Side-chain replacements in a nanobody against a cyanobacterial helix-turn-helix regulator

The target is a helix-turn-helix transcriptional regulator from Cyanobacteriota, or possibly one domain of it. The site is a mostly helical surface with adjoining loop residues, and the binder is a nanobody (VHH) of 121 residues.

Target sequence: MEMIEKINYENRAKIFTALSDPTRLRLVDLLLSTDEISCSEIAEQLDISLSLSCHHLKVLTEAGLAKNYKKGQTRYYSLDRTILNSTLESLNSLIR

Starting nanobody: QVQLQESGGGLVQPGSSLRLSCAASGFTFGDYMMAWVRQAPGKGPEWVSSIGVLFGSTWYATSVKGRFSISRDNPSKTLYLQMNSLRPEDSAVYYCARSEFPGSLSGIDYRGQGTQVTVSS

Predicted structure:
């Protein structure tokens, strides 16, 4: 089992890696404005392929920044605002 | 309760610039995607531009891309549209709007009263 402090830095680094892409920043802005959205809706809104849209959502989900659930046969995604807020606040407190 | 108040329209010559402003109140401005929509006389409304919440991502209609620039100032709760190289076909009433989606009218839940922009020689 890794030390709790090492796990916290690795998780934080994973979040920043997930945010280090211009398309994923646009995706986060889109997710902040909608409660839930599918891969295909994101592909249309960002003018990217369906496969690229689903890839970006997978990266956000694996970093813990996005959640997903099924409604019928469609998988919907939403932003985990608590994790995003806590990550940004932890940086603010460190840089003062 | 939601109020959006546009200003900055006017009568200008082709090739001119105008900057539209929108004062927002009655909601947490920084939490919402904002948009500009326009409507020319006798025509349906047309989405113009949207701006995102956290990272300021922008979207533009093809007809205005490269000429118009959307921006926001969250502390002053103000949305802007810088319109450069104006053309007669840009003549319309311009509305500030709160939206959920870029690129369409379907996500708009509130809009203001509009400001008239007329581009004529």
């Amino acid at each position: 089992m890794e030390m709790i402090e090492k796990i916290n830095y690795e998780n934080r680094a994973k979040i920043f890696t997930a945010l280090s892409d211009p398309t994923r920043l646009r995706l986060v802005d889109l997710l902040l404005s909608t409660d839930e959205i599918s891969c295909s809706e994101i592909a249309e809104q960002l003018d990217i392929s369906l496969s690229l849209s689903c890839h970006h959502l997978k990266v956000l989900t694996e970093a813990g920044l996005a959640k997903n659930y099924k409604k019928g046969q469609t998988r919907y995604y939403s932003l985990d605002r608590t994790i995003l807020n806590s990550t940004l606040e932890s940086l603010n407190s460190l840089i003062r | 309760q939601v109020q959006l108040q546009e200003s900055g329209g006017g009568l200008v010559q082709p090739g001119s610039s105008l900057r539209l402003s929108c004062a927002a109140s009655g909601f947490t401005f920084g939490d919402y995607m904002m948009a500009w929509v326009r409507q020319a006389p006798g025509k349906g409304p047309e989405w113009v531009s949207s701006i995102g919440v956290l990272f300021g991502s922008t979207w533009y209609a093809t007809s205005v891309k490269g000429r118009f620039s959307i921006s926001r100032d969250n502390p002053s709760k103000t949305l802007y549209l810088q319109m450069n190289s104006l053309r007669p076909e840009d003549s319309a009433v311009y509305y500030c709007a709160r939206s959920e989606f870029p690129g369409s009218l379907s996500g708009i839940d509130y809009r203001g009263q509009g400001t008239q922009v007329t581009v004529s020689s």

Residues are numbered sequentially along each chain, without an antibody numbering scheme. On the target, the site takes in a helical stretch from Leu25 to Ser33, the following loop with Thr34, Asp35 and Ile37, and another helical stretch from Glu41 to Leu46, with Asp47 just beyond. Leu84 and Leu88 join it from later in the chain.

In the starting model, the nanobody's CDR2 lies against target Leu25, Arg26, Val28, Asp29 and Leu32 and reaches the backbone of Gln45. CDR3 meets target Leu30, Ser33, Thr34 and Gln45, while CDR1 touches Ser33. All structures and binding changes here are computed, and none has been checked by experiment. Each trial is made from, and compared with, the best design so far, called the parent sequence.

Trial 1. With L54H and F55Y together in CDR2, predicted affinity falls. In the parent sequence, binder Leu54 rests against target Leu32, binder Phe55 covers target Leu25, Val28 and Asp29, and both hydrogen-bond to Asp29 through their backbones. The variant cannot be placed reliably on the target, so its contacts are unknown. Both replacements bring polar groups to a largely aliphatic patch, which may be the trouble, but their effects cannot be separated.

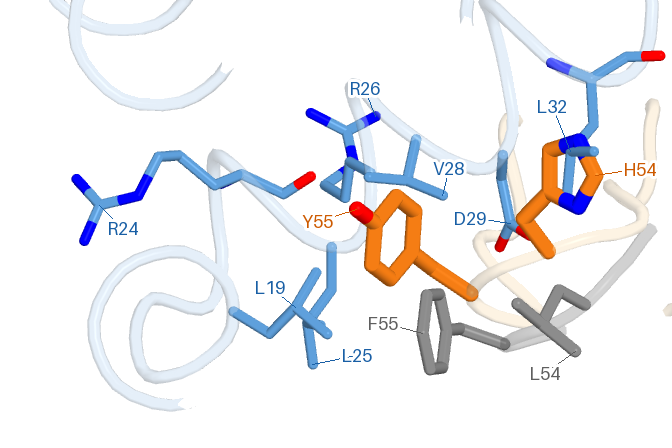
L54H and F55Y laid onto the parent's pose near target Leu25, Val28, Asp29 and Leu32, with old side chains gray, new ones orange and target residues blue. These views use one predicted model apiece and draw its polar contacts as dashes; the text follows the consensus of the predictions, so the two can differ.

Trial 2. The pair M33Q in CDR1 and F55M in CDR2 scores below the parent sequence. Binder Met33 normally leans on target Ser33, and glutamine is similar in length but more polar. At binder position 55, methionine stays hydrophobic but lacks the flat ring that spans target Leu25 and Val28. Either change could loosen the fit, and there is no trustworthy model of the complex to decide between them.

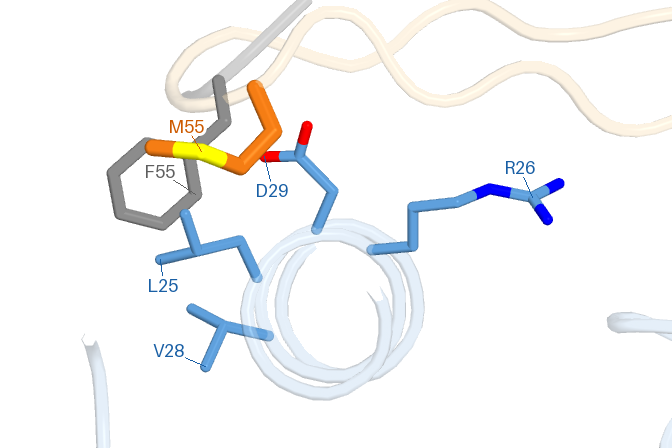
F55M beside target Leu25, Arg26, Val28 and Asp29.

Trial 3. V53I and S57T, both in CDR2, leave predicted affinity about level, and the parent sequence stays as it is. Binder Ile53 touches target Leu32 just as valine does. Binder Thr57, like serine, sits against target Arg26 and Asp29 and hydrogen-bonds to Asp29 through both backbone and hydroxyl. The site seems to have room for the added carbons without making use of them.

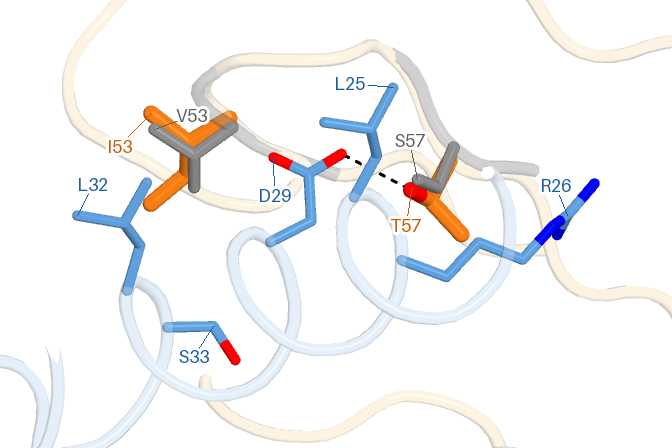
V53I and S57T with target Arg26, Asp29, Leu32 and Ser33.

Trial 4. The CDR3 replacement E100K is predicted to boost binding. Glutamate and lysine make the same backbone hydrogen bond to target Ser33, so direct contacts do not explain the gain. Longer-range electrostatics is a reasonable guess: target Asp35 is nearby, and reversing the binder's charge would turn repulsion into attraction. Lys100 becomes part of the parent sequence.

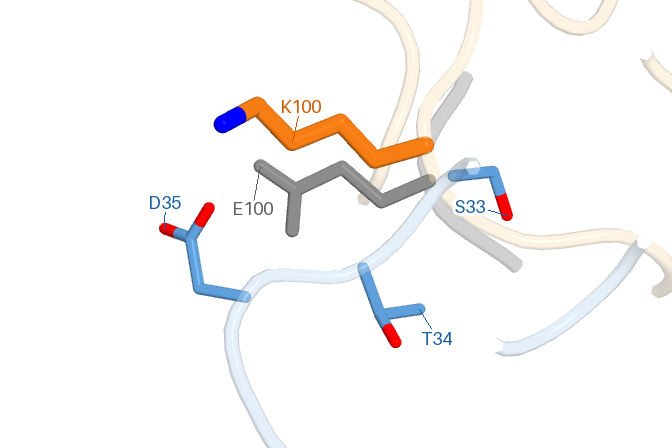
E100K near target Ser33, Thr34 and Asp35.

Trial 5. L54V in CDR2 is expected to hurt. In the model of the current parent sequence, binder Leu54 reaches both Leu32 and Leu88 of the target. Valine keeps the Leu32 contact and the backbone hydrogen bond to target Asp29, but stops short of Leu88. The shorter, beta-branched side chain probably fills this hydrophobic corner less well, and leucine stays.

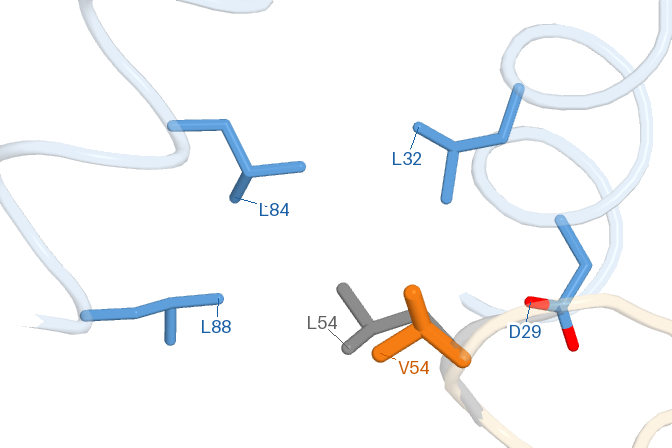
L54V with target Asp29, Leu32, Leu84 and Leu88.

Trial 6. Predicted affinity falls with P102Q in CDR3. Binder Pro102 nestles against target Leu30 and Gln45. Glutamine stays in contact with Gln45 and adds a hydrogen bond to it, but leaves Leu30, and binder Trp59 loses its hydrogen bond to the Gln45 backbone. The new polar contact apparently does not repay the lost packing and the disturbance next door.

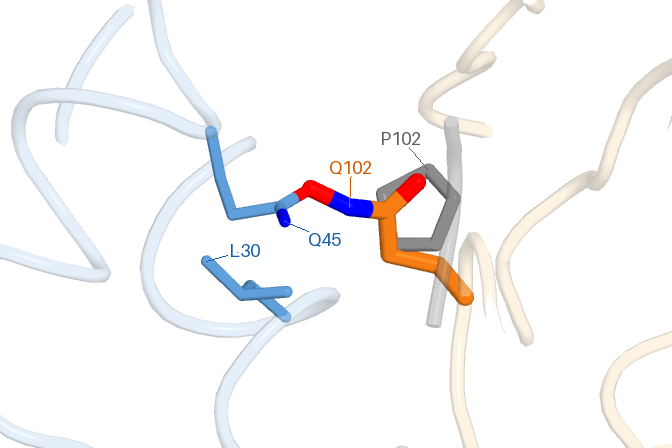
P102Q beside target Leu30 and Gln45.

Trial 7. Combining W59D in CDR2 with K100E in CDR3 is predicted to diminish binding sharply. Binder Trp59 ordinarily lies against target Arg26 and Leu46 and hydrogen-bonds to the backbone of Gln45, while binder Lys100 makes a backbone hydrogen bond to target Ser33. No dependable arrangement emerges for the variant. Aspartate is far too small to stand in for an indole, and both replacements add negative charge facing an already acidic site. K100E undoes the gain of trial 4, and the larger loss here suggests that W59D adds a cost, though it is not tested alone.

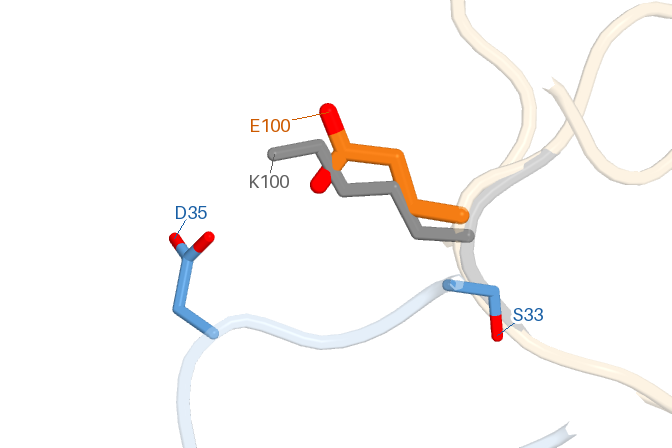
K100E laid onto the parent's pose near target Ser33 and Asp35.

Trial 8. With G56L in CDR2 and F101L in CDR3, predicted affinity rises. Binder Leu56 keeps glycine's backbone hydrogen bond to target Asp29 and shows no new side-chain contact. Binder Phe101 rests on target Gln45 in the parent sequence, whereas Leu101 only grazes Leu30, Thr34, Ile37 and Gln45. Meanwhile, binder Pro102 gains a backbone hydrogen bond to Gln45. The smaller residue at 101 may let CDR3 settle differently, but neither replacement can be credited on its own. Both are carried forward.

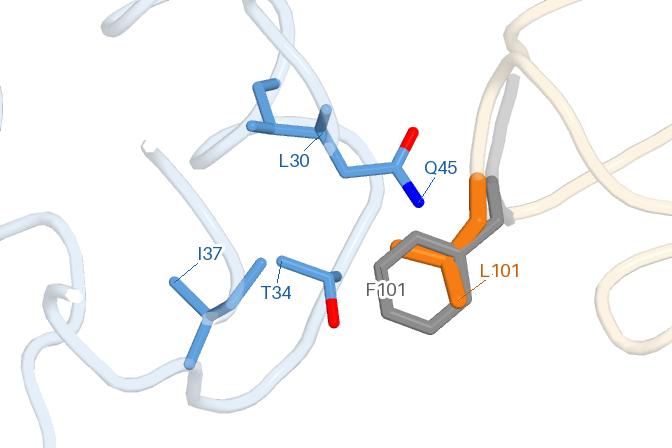
F101L among target Leu30, Thr34, Ile37 and Gln45.

Trial 9. L54R in CDR2 scores below the parent sequence. Arginine retains leucine's backbone hydrogen bond to target Asp29 and its contact with Leu32. It also reaches target Leu88 and hydrogen-bonds to Asn85, and binder Val53 picks up a contact with target Ser33. These added contacts do not account for the loss. One possibility is that removing water from a charged, flexible side chain among leucines costs more than the contacts return. Taken with valine, the result suggests that this position needs both reach and nonpolar character.

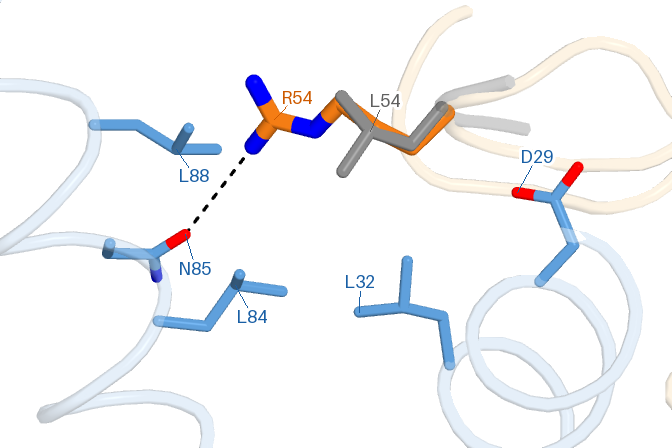
L54R with target Asp29, Leu32, Leu84, Asn85 and Leu88.

Trial 10. G52E in CDR2 is expected to hurt badly. Binder Gly52 makes only glancing contact with target Asp29, and the glutamate variant yields no convincing complex. A side chain here could crowd the place where CDR2 gathers its hydrogen bonds around Asp29, and a carboxylate could also repel that aspartate.

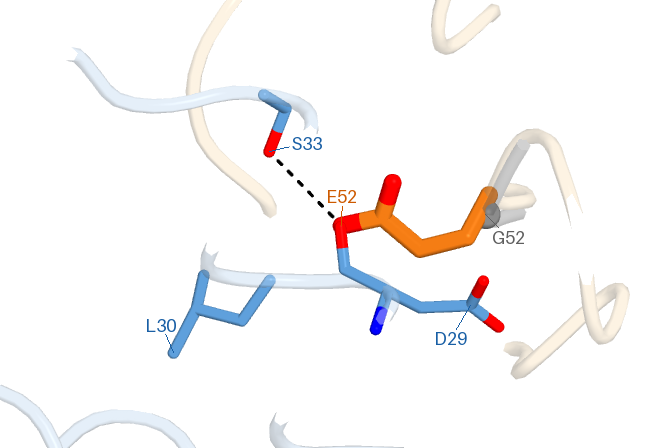
G52E near target Asp29, Leu30 and Ser33.

Trial 11. When F55Y and S57N are made together in CDR2, predicted affinity falls steeply. The variant's placement is too uncertain to read contacts from. Tyrosine adds a hydroxyl to the ring that covers target Leu25, Val28 and Asp29, and asparagine puts a bulkier amide in place of the serine hydroxyl that bonds to Asp29. Threonine, tolerated in trial 3, preserves that hydroxyl. Both variants containing Tyr55 lose ground, but each carries another replacement, so the blame remains unassigned.

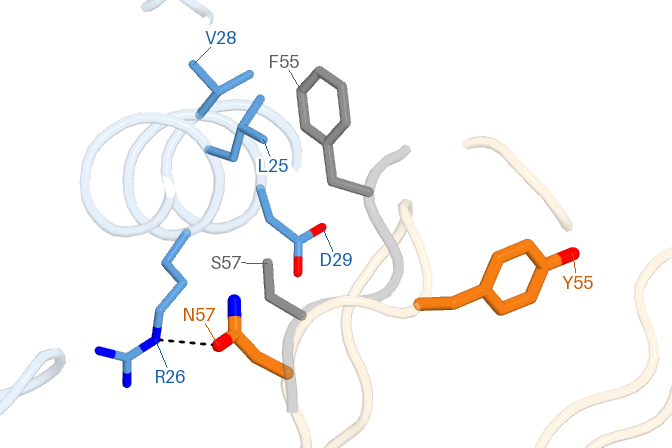
F55Y and S57N with target Leu25, Arg26, Val28 and Asp29.

Trial 12. K100R in CDR3 scores about the same as the parent sequence. Arginine keeps the backbone hydrogen bond to target Ser33 and adds a salt bridge to target Asp35. Since that bridge brings no clear predicted benefit, the charge in this neighbourhood may matter more than a particular pairing. Lys100 is retained.

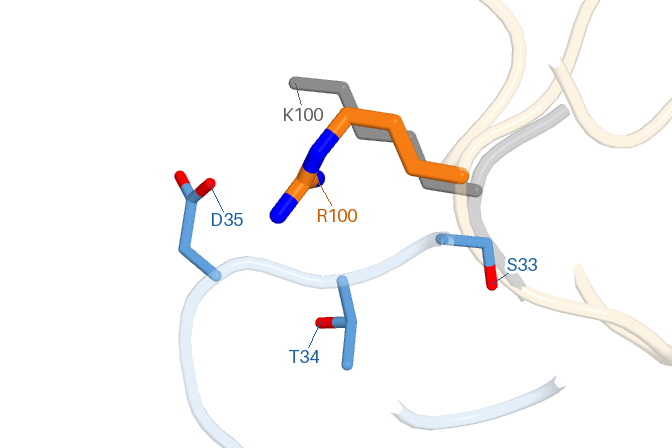
K100R beside target Ser33, Thr34 and Asp35.

Trial 13. The CDR2 replacement G52N is predicted to diminish binding greatly. As with glutamate, exchanging the glycine that brushes target Asp29 leaves no reliable bound model. Asparagine is neutral, so charge repulsion cannot explain both results. More likely there is little room for a side chain, or the loop needs a backbone shape that glycine adopts most easily.

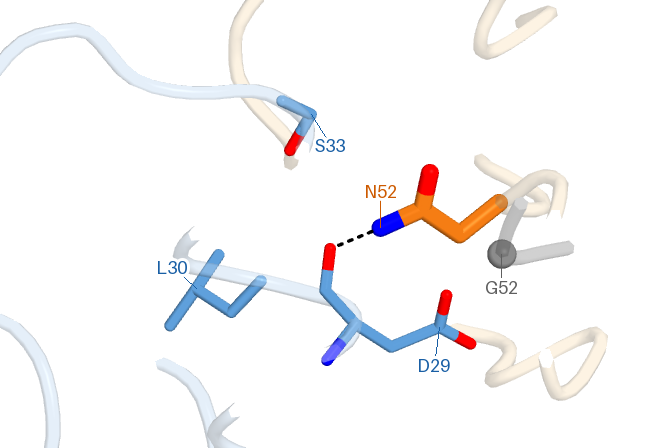
G52N near target Asp29, Leu30 and Ser33.

Trial 14. K100E, this time alone, is expected to hurt. The binder's backbone hydrogen bond to target Ser33 survives, so again the direct contacts offer no explanation. The result mirrors trial 4 and fits the electrostatic reading: near the target's acidic loop, lysine and arginine are about equivalent and glutamate is less favorable.

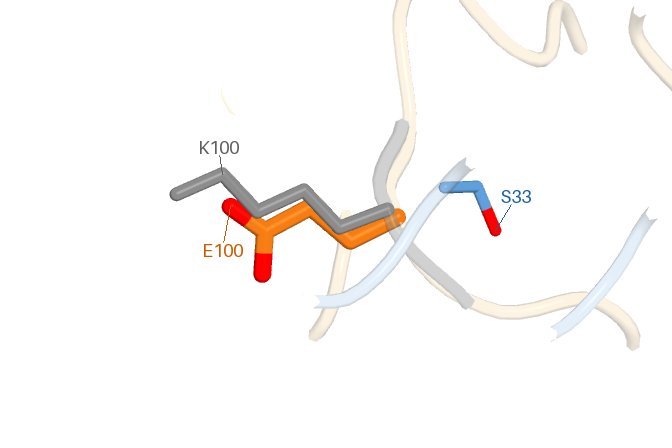
K100E next to target Ser33.

Trial 15. Predicted affinity rises with G103R in CDR3. Binder Gly103 hardly reaches target Gln45, whereas arginine lies along Gln45 and Asp47 and makes a backbone hydrogen bond to Gln45. Binder Leu101 also settles against Gln45. In exchange, backbone hydrogen bonds are lost from binder Thr58 to target Arg26 and from binder Pro102 to target Gln45. The added contact surface and a positive charge near target Glu44 and Asp47 plausibly outweigh those losses, although no salt bridge is modelled. Arg103 joins the parent sequence.

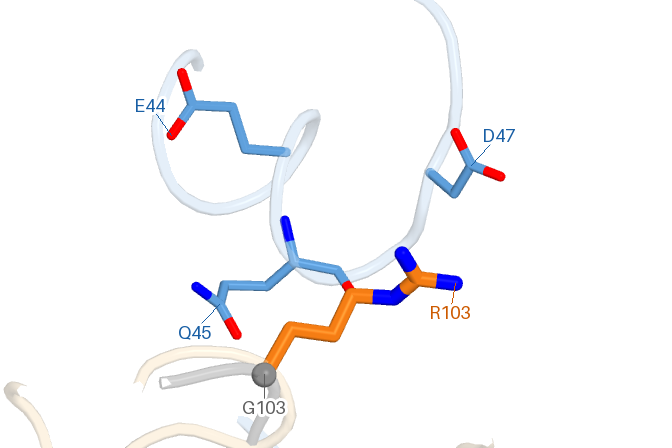
G103R with target Glu44, Gln45 and Asp47.

Trial 16. P102L in CDR3 scores far below the parent sequence. Leucine still touches target Leu30 and Gln45 and even adds a backbone hydrogen bond to Gln45. The losses appear in its neighbours: binder Trp59 gives up its hydrogen bond to the Gln45 backbone, and binder Arg103 no longer lies against Gln45. Glutamine at 102 costs the same Trp59 bond, which suggests that the compact, rigid proline keeps the surrounding residues in position.

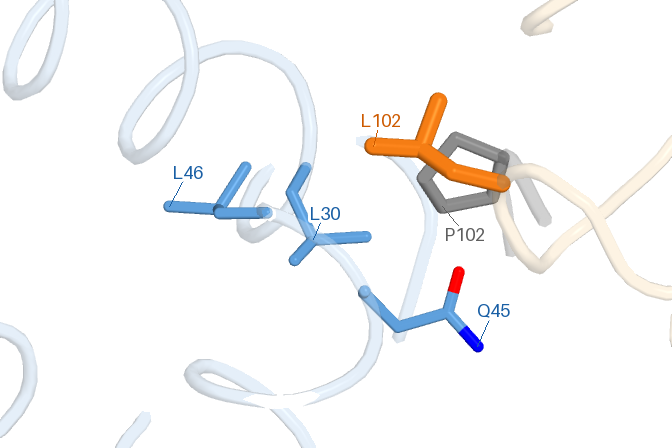
P102L beside target Leu30, Gln45 and Leu46.

The best design of the series is the one from trial 15, which differs from the start by G56L, E100K, F101L and G103R. Its predicted affinity is far above that of the starting nanobody, and its interface is modelled with moderate confidence.

Final nanobody: QVQLQESGGGLVQPGSSLRLSCAASGFTFGDYMMAWVRQAPGKGPEWVSSIGVLFLSTWYATSVKGRFSISRDNPSKTLYLQMNSLRPEDSAVYYCARSKLPRSLSGIDYRGQGTQVTVSS

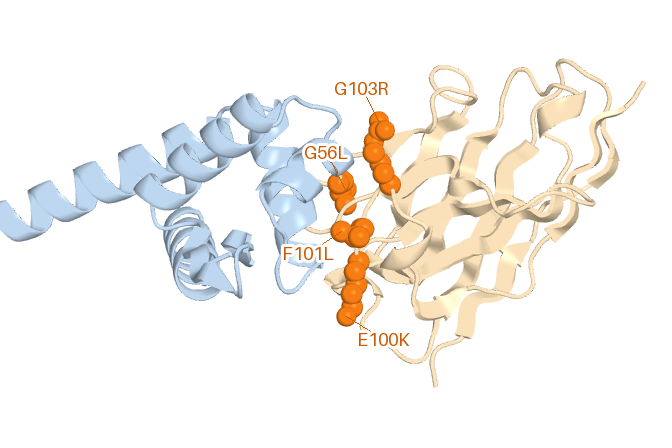
The whole final complex, with the target pale blue, the binder pale orange and the side chains that differ from the start as orange spheres.

The predictions favor a binder that surrounds target Asp29 with hydrogen bonds from the CDR2 backbone at positions 54 to 57 and covers the hydrophobic surface beside it. Leucine at binder position 54 does better than valine or arginine, and a small hydroxyl side chain, serine or threonine, suits 57. Glycine is favored at 52 despite its minimal contact, since both larger residues tried there cause large predicted losses. Binder Phe55 over target Leu25 and Val28, Trp59 against target Arg26 and Leu46, and Met33 on target Ser33 look worth keeping, though each is changed only alongside another replacement.

In CDR3, the predictions favor close contact with target Gln45, with proline at binder position 102 and arginine at 103, and a positive side chain at 100 near target Asp35. Leucines at binder positions 56 and 101 are supported only as a pair. The models argue against adding acidic residues opposite this acidic site, putting charge into the leucine patch, and gaining a hydrogen bond at 102 at the expense of the neighbours' hold on Gln45.